A binder for the DUF306 domain-containing protein from Cardiobacterium faces a chemically mixed surface. An exposed strand offers backbone hydrogen bonds, while greasy leucine and methionine side chains lie close to charged residues that are costly to take out of water.

The target sequence was: MKKTSQTVGLMTALLLAACQSGASDALKITDDHGNSPQHGGEWILVAGQVKGKTLNVQDGKITLKQDKDAFTGISAINHYRVPVKIRGNTIEHPDEPPTTTLMAGPMEAMRLESDYLEAMRVVNNLKREGDQLTISGDGIELQFRPAR

The starting design, a 93-residue minibinder, was: SRVVVDAGDHRVTFDLEVDGDGQVTLRTRIETAKGRPIFVGILRLPISELRAQRDAILMQNRRYHERVGMSPAEVDAAIAALEAQIDAALAAN

The predicted pose of the binder on its target:
């Protein structure tokens, strides 16, 4: 029996998705009091400021999913995993280092990816208000909307 | 192959393997001099793509070394070592 999940292996994260769309079909998210609201949902970065610079989010699609012990997704070009511990609205960074694939792509997408991943190393706060997820800290503000 | 670069306040390890099907796996690990891990990068691609995108891959690696706070001299040493390692792999395959 063929397993389609094997073709979705992490290395296929070489896909360069530049499509940025609004939240036309948001995942249903119910009240999840006391827990991180991001379980089971995927988010798309729609705006960001990193230490005084505006992220050019049109240069590549950036996604974020909250797994139990990490944020994961596509950072314009590459698949990434940033270990985190979420306690309420606080993001803690354990000693485990971030991991990414390192495929090259268009220069502007590589710049966006690098700036995003640098920011994700130091953010310390998250807040969800309906269909808006804001991750912030240390002069950084990242705004996400649900993936369609 | 494994290349270790002790570059001032950082240690960088590049593990590059080419399997029997021509698939390259390059793992980059950046640590502080005391051994605290800072970053891990993983690149898997066919040797033909490594050859085709050599300069872009080196530039991408340079960007990540800079972004974790390595000095220009540290970055130059690490990327020169990676370049030599990649070129040796390309020559052997």
């Amino acid at each position: 029996m063929k397993k389609t999940s094997q073709t979705v292996g992490l290395m296929t994260a070489l896909l360069l998705a530049a499509c940025q769309s609004g939240a036309s079909d948001a995942l249903k998210i119910t009240d999840d009091h006391g827990n991180s609201p991001q379980h089971g949902g995927e988010w798309i970065l729609v705006a960001g400021q990193v230490k005084g610079k505006t992220l050019n989010v049109q240069d590549g699609k950036i996604t974020l999913k909250q797994d139990k012990d990490a944020f994961t997704g596509i950072s314009a070009i590459n698949h990434y995993r940033v270990p985190v511990k979420i306690r309420g609205n606080t993001i803690e960074h354990p000693d485990e280092p971030p991991t990414t694939t390192l495929m090259a792509g268009p220069m502007e997408a590589m710049r966006l990816e690098s700036d995003y991943l640098e920011a994700m190393r130091v953010v310390n706060n998250l807040k969800r208000e309906g269909d808006q997820l804001t991750i912030s800290g240390d002069g950084i503000e990242l705004q996400f909307r649900p993936a369609r | 192959s494994r290349v270790v670069v002790d570059a001032g306040d950082h240690r960088v390890t590049f593990d590059l393997e080419v399997d029997g099907d021509g698939q390259v796996t390059l793992r980059t690990r950046i640590e502080t001099a005391k051994g605290r891990p800072i970053f891990v990068g993983i690149l898997r691609l066919p040797i033909s793509e490594l050859r085709a995108q050599r300069d872009a891959i080196l530039m991408q690696n340079r960007r990540y070394h800079e972004r974790v706070g390595m000095s220009p001299a540290e970055v130059d040493a690490a990327i020169a070592a990676l370049e030599a390692q990649i070129d040796a792999a390309l020559a052997a395959n």

The binder paired its fourth strand with the target's Pro98, Thr100 and Leu102 and laid its first helix against a target helix. Each new design was made from the best design so far and compared with it. All structures and outcomes here were computed, so they are plausible predictions that no measurement has confirmed.

Leu43→Phe was predicted to be damaging. On the binder's fourth strand, leucine had nestled against the target's Leu102 and Met103. With phenylalanine the binder could not be placed reliably, which suggests that a rigid ring fitted poorly there.

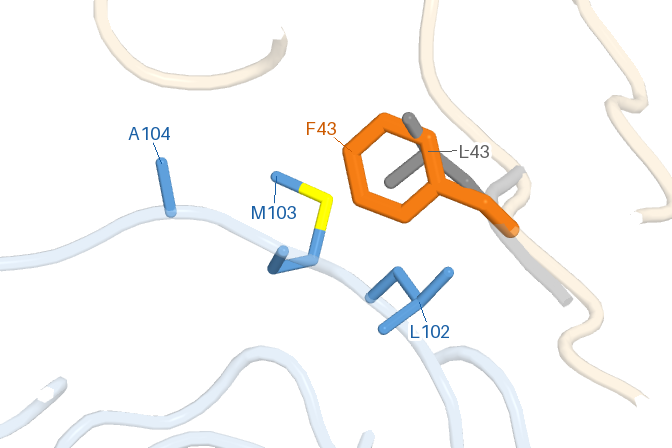
Leu43→Phe on the earlier pose, with the old side chain gray, the new one orange and the target's Leu102, Met103 and Ala104 blue. Only one of the repeated predictions is pictured each time, with dashes for its possible hydrogen bonds; the discussion ignores those that don't recur across predictions.

Next door, Ile42→Leu was predicted to be tolerated, with no gain, so isoleucine stayed. Both residues formed backbone hydrogen bonds with the target's Thr100 and Leu102, and such bonds need no particular side-chain shape.

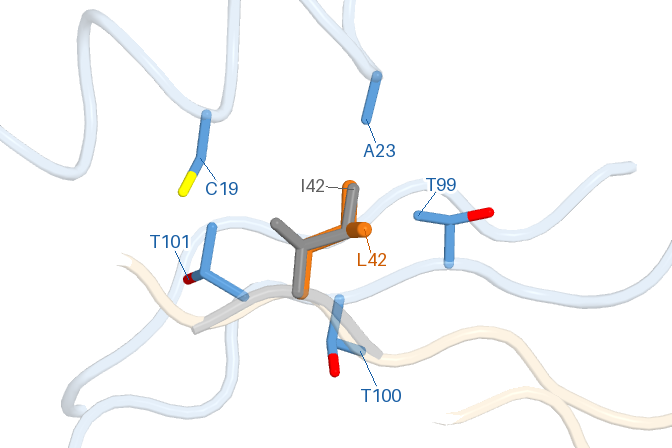
Ile42→Leu on the new pose, near the target's Thr99, Thr100 and Thr101.

With Pro37→Val, Leu43→Trp and Arg67→His together, the modelled interface deteriorated sharply. The binder's loop residue Pro37 had rested on the target's Pro97, and its helical Arg67 had formed salt bridges with the target's Asp115 and Glu118. No dependable arrangement emerged. The large ring at position 43 is a suspect, but the effects could not be separated.

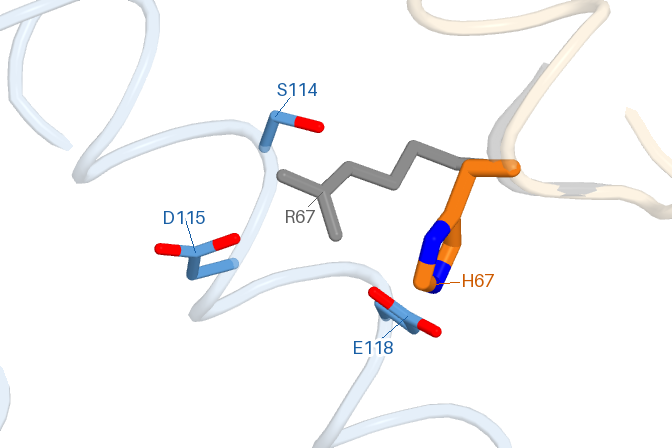
Arg67→His on the earlier pose, beside the target's Ser114, Asp115 and Glu118.

Thr28→Asn, Ala56→Leu and Gln60→Tyr were jointly predicted to diminish binding. The first two positions had only grazed the target, whereas Gln60, on the binder's helix, had hydrogen-bonded to the target's Glu113 and Met103 backbone. Tyrosine may have been unable to do the same, though the uncertain placement left the cause open.

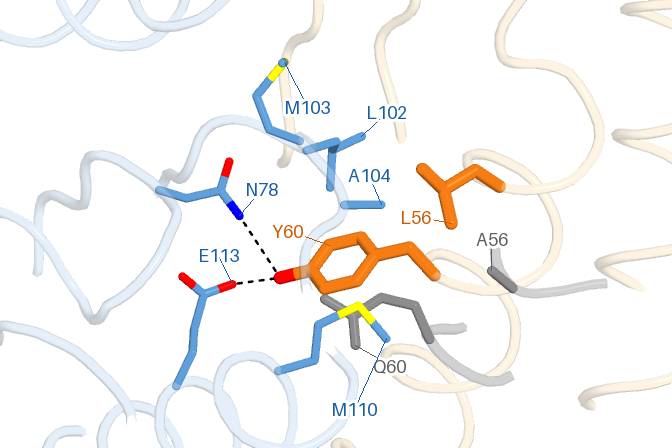
Gln60→Tyr and Ala56→Leu near the target's Met103, Ala104, Met110 and Glu113.

Gln60→Arg alone was predicted to be damaging and gave no trustworthy pose. Glutamine had combined its hydrogen bonds with packing on the target's Met110, a fit that the longer, charged arginine perhaps could not match in this version of the binder.

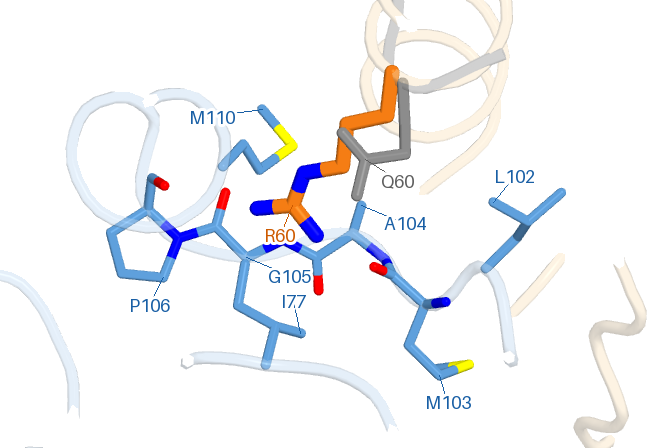
Gln60→Arg on the earlier pose, among the target's Leu102, Met103 and Met110.

Val68→Trp, further along the binder's helix, was predicted to be tolerated but was not kept. Valine had scarcely reached the target's Arg121, while tryptophan lay against both it and Pro98. The binder's Ile38 lost its backbone hydrogen bond to that arginine, possibly cancelling the gain.

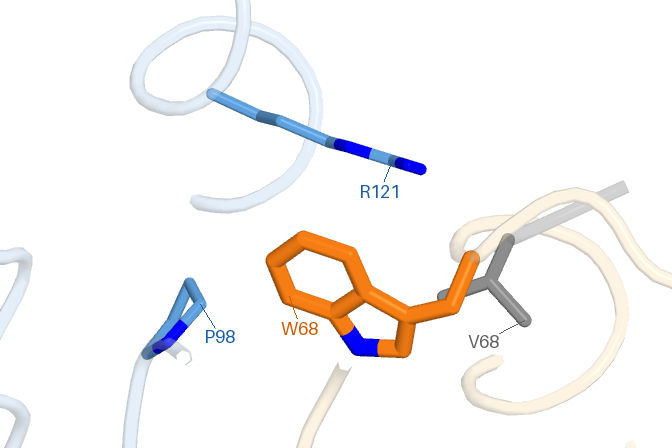
Val68→Trp with the target's Pro98 and Arg121.

Leu43→Lys, Arg67→Gln and Val68→Glu were predicted to diminish binding greatly, and the binder found no reliable position. A charge replaced the leucine facing the target's Leu102 and Met103, and the charge behind the binder's Arg67 salt bridges disappeared. Burying lysine is a plausible cost, but no mutation was isolated.

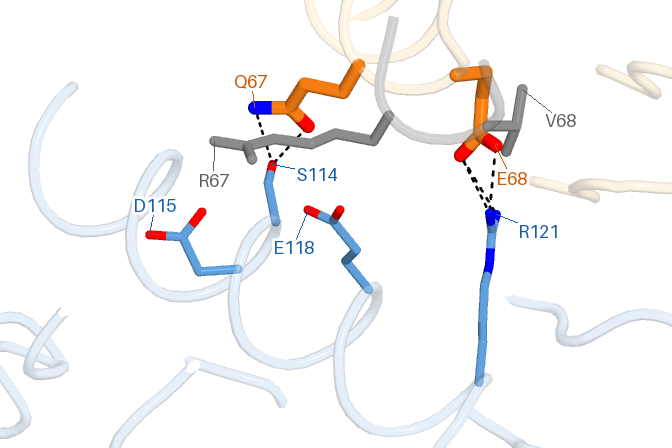
Arg67→Gln and Val68→Glu near the target's Asp115, Glu118 and Arg121.

The modelled interface deteriorated with Gly41→Tyr. Glycine had sat in the binder's pairing strand, just brushing the target's Thr100 and Leu102. The new complex was too uncertain to interpret, but a bulky ring may have kept the strands apart.

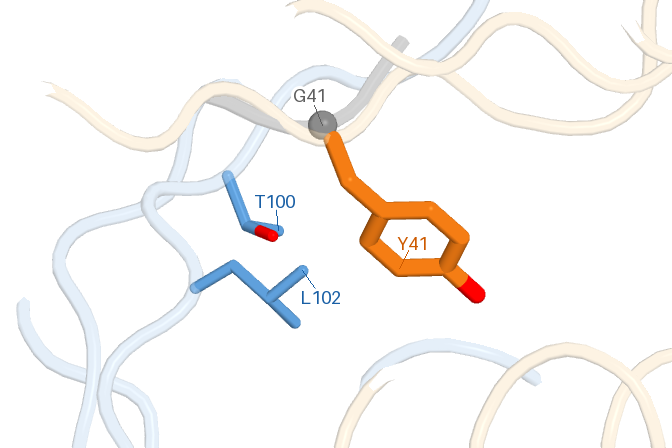
Gly41→Tyr beside the target's Thr100 and Leu102.

Ile57→Thr, in the binder's helix, was predicted to be advantageous, making this the best design so far. Both side chains barely reached the target's Ala104, so the contacts did not explain the gain.

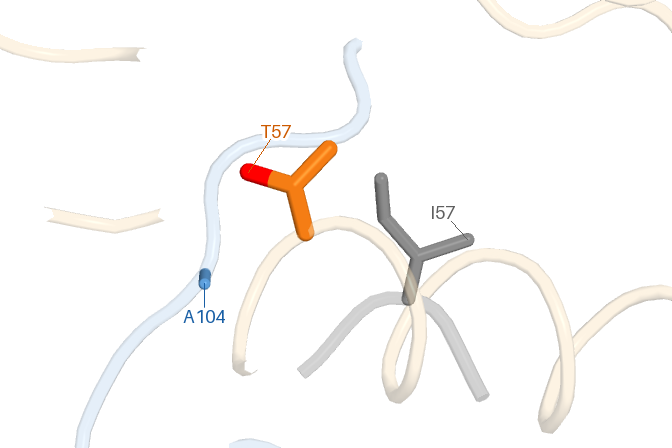
Ile57→Thr near the target's Ala104.

With Thr57 carried forward, Ile38→Leu left predicted binding about the same and was set aside. The binder shifted, but the backbone at this strand position kept its hydrogen bond to the target's Arg121.

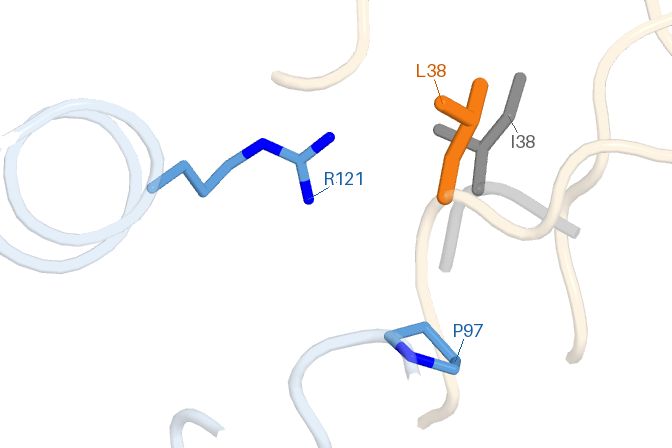
Ile38→Leu with the target's Pro97 and Arg121.

Leu43→Phe, now in the Thr57 design, was predicted to be severely damaging. Once more, replacing the leucine that lay on the target's Leu102 and Met103 left no credible pose. Hydrophobicity alone was apparently not enough, and shape probably mattered too.

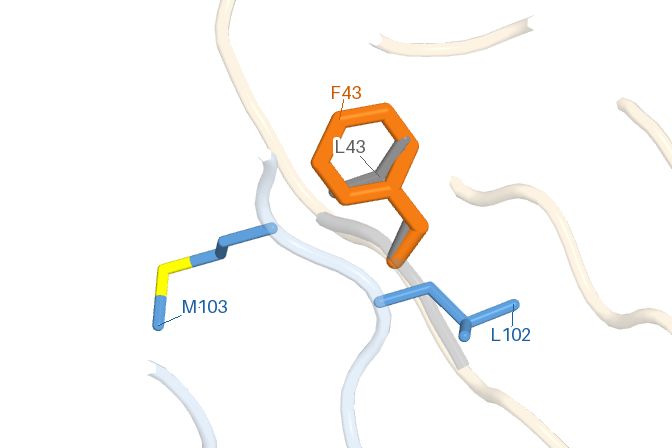
Leu43→Phe on the earlier pose, against the target's Leu102 and Met103.

Arg63→Leu was predicted to boost binding greatly and joined Thr57 in the best design so far. On the binder's helix, arginine had sat near the target's Arg111, whereas leucine packed against the target's Met110. The likely benefit was an exchange of charge repulsion for hydrophobic contact. Elsewhere, the target's Arg121 gained packing from the binder's Val68 and lost its bond to the Ile38 backbone.

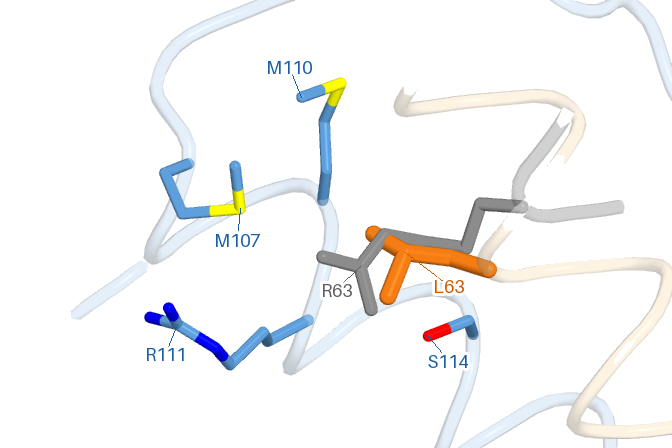
Arg63→Leu among the target's Met107, Met110, Arg111 and Ser114.

Thr57→Ile, Gln60→Arg and Arg67→Ser were predicted to be tolerated as a set, and none was kept. Serine gave up the salt bridges to the target's Asp115 and Glu118, while the new arginine formed one with the target's Glu113 and hydrogen-bonded to its Ser114 and Met110 backbone. Gains may have balanced losses. Arginine at position 60 had fared worse earlier, so its effect seemed to depend on its neighbours.

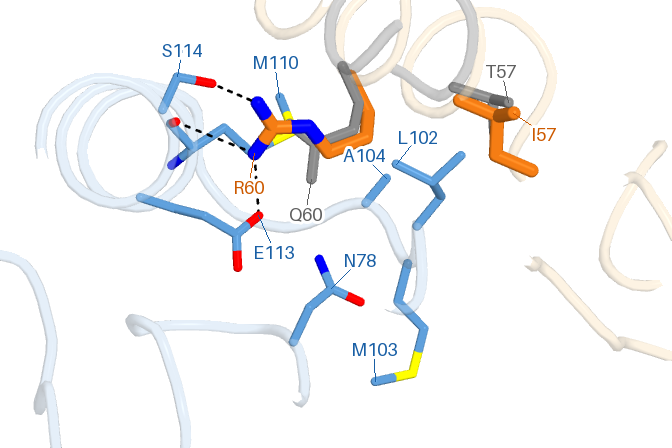
Gln60→Arg and Thr57→Ile near the target's Ala104, Met110, Glu113 and Ser114.

The modelled interface held steady with Val40→Glu, Asn61→His and Arg67→Ser, which were not carried forward. Glutamate preserved the backbone bonds to the target's Pro98 and Thr100, and histidine pressed on the target's Leu102, which asparagine had only skimmed. Along with new contacts from the binder's Ile42 and Leu63, this may have offset the lost Arg67 salt bridges.

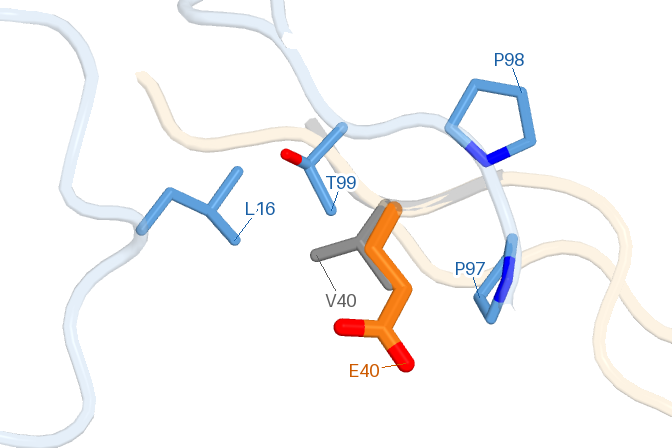
Val40→Glu on the new pose, beside the target's Pro97, Pro98 and Thr99.

Ile38→Leu, this time alongside Leu63, was predicted to be tolerated without benefit, and isoleucine stayed. Neither side chain made more than glancing contact with the target's Pro97, Pro98 and Arg121.

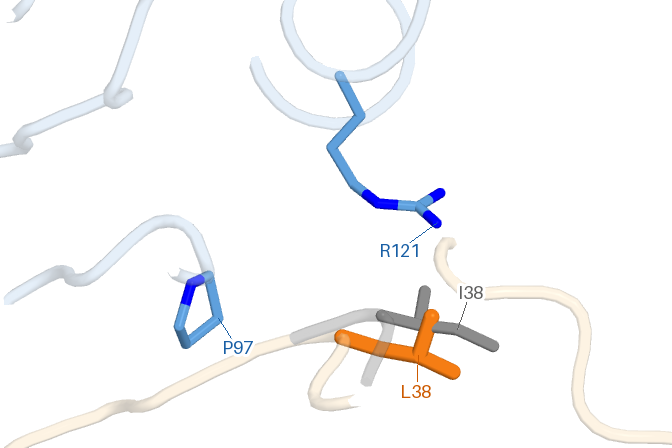
Ile38→Leu near the target's Pro97 and Arg121.

Ala56→Trp made the modelled interface deteriorate greatly. Alanine, on the binder's helix, had hardly touched the target, while tryptophan lay against the target's Met107 and Met110. The binder also moved, suggesting that making room for the ring cost more than the added contact returned.

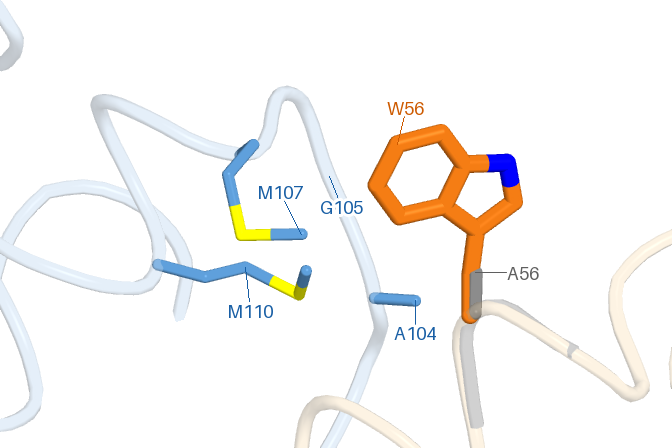
Ala56→Trp on the new pose, by the target's Ala104, Met107 and Met110.

With Thr28→Leu, Phe39→His and Tyr64→Val, the modelled interface improved, and all three entered the best design so far. From the binder's third strand, leucine packed on the target's Leu102, which threonine had barely reached. Histidine gave up phenylalanine's packing there but added a hydrogen bond to the target's Thr100. Valine shed tyrosine's broad contacts, including a hydrogen bond to the target's Glu113.

The binder shifted, its Ile38 regained the backbone bond to the target's Arg121, and its Arg67 traded salt bridges for packing on the target's Leu117. Repacking around the target's Leu102 may explain the gain, but no single mutation can take the credit.

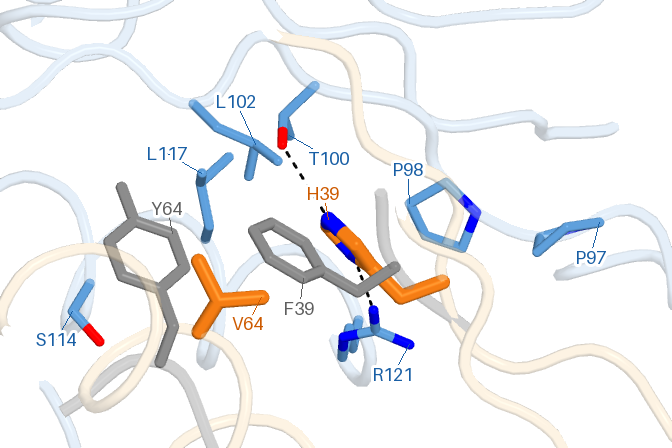
Phe39→His and Tyr64→Val among the target's Thr100, Leu102, Leu117 and Arg121.

Ile38→Lys made little difference to predicted binding and was not adopted. The pose moved, yet the hydrogen bond to the target's Arg121 survived, presumably because it came from the backbone.

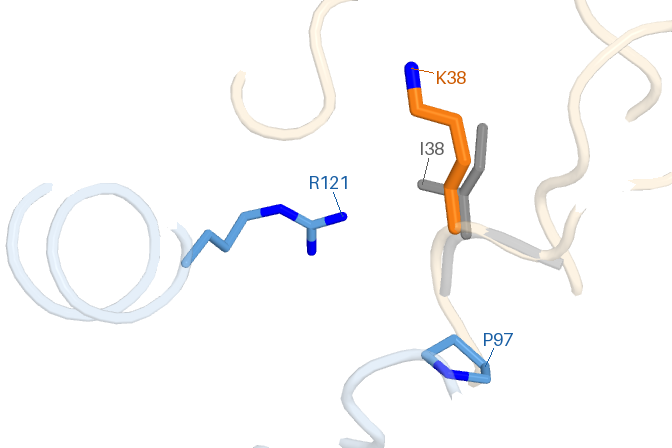
Ile38→Lys on the new pose, near the target's Pro97 and Arg121.

The best design overall carried Thr28→Leu, Phe39→His, Ile57→Thr, Arg63→Leu and Tyr64→Val. Its interface was modelled with confidence and was far better than that of the start.

Its sequence was: SRVVVDAGDHRVTFDLEVDGDGQVTLRLRIETAKGRPIHVGILRLPISELRAQRDATLMQNRLVHERVGMSPAEVDAAIAALEAQIDAALAAN

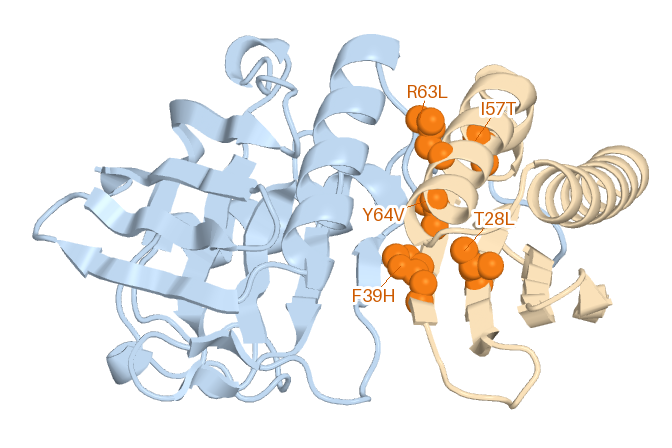
The whole final complex, with the target pale blue, the binder pale orange and the side chains that differ from the start as orange spheres.

For this target, the predictions favor a binder that pairs the backbone of positions 40 and 42 with the exposed strand, keeps glycine at 41, and sets Leu43 against the target's Leu102 and Met103. On the binder's helix, they favor leucine at 63 against the target's Met110, glutamine at 60 for hydrogen bonds to the target's Met103 and Glu113, a small residue at 56 and, for unclear reasons, threonine at 57. The binder's Leu28, His39 and Val64 were favored as a group, while its position 38 accepted different side chains and its Arg67 salt bridges appeared dispensable. The predictions argue against bulky rings at binder positions 41, 43 and 56, and against a positive charge at 63, beside the target's Arg111.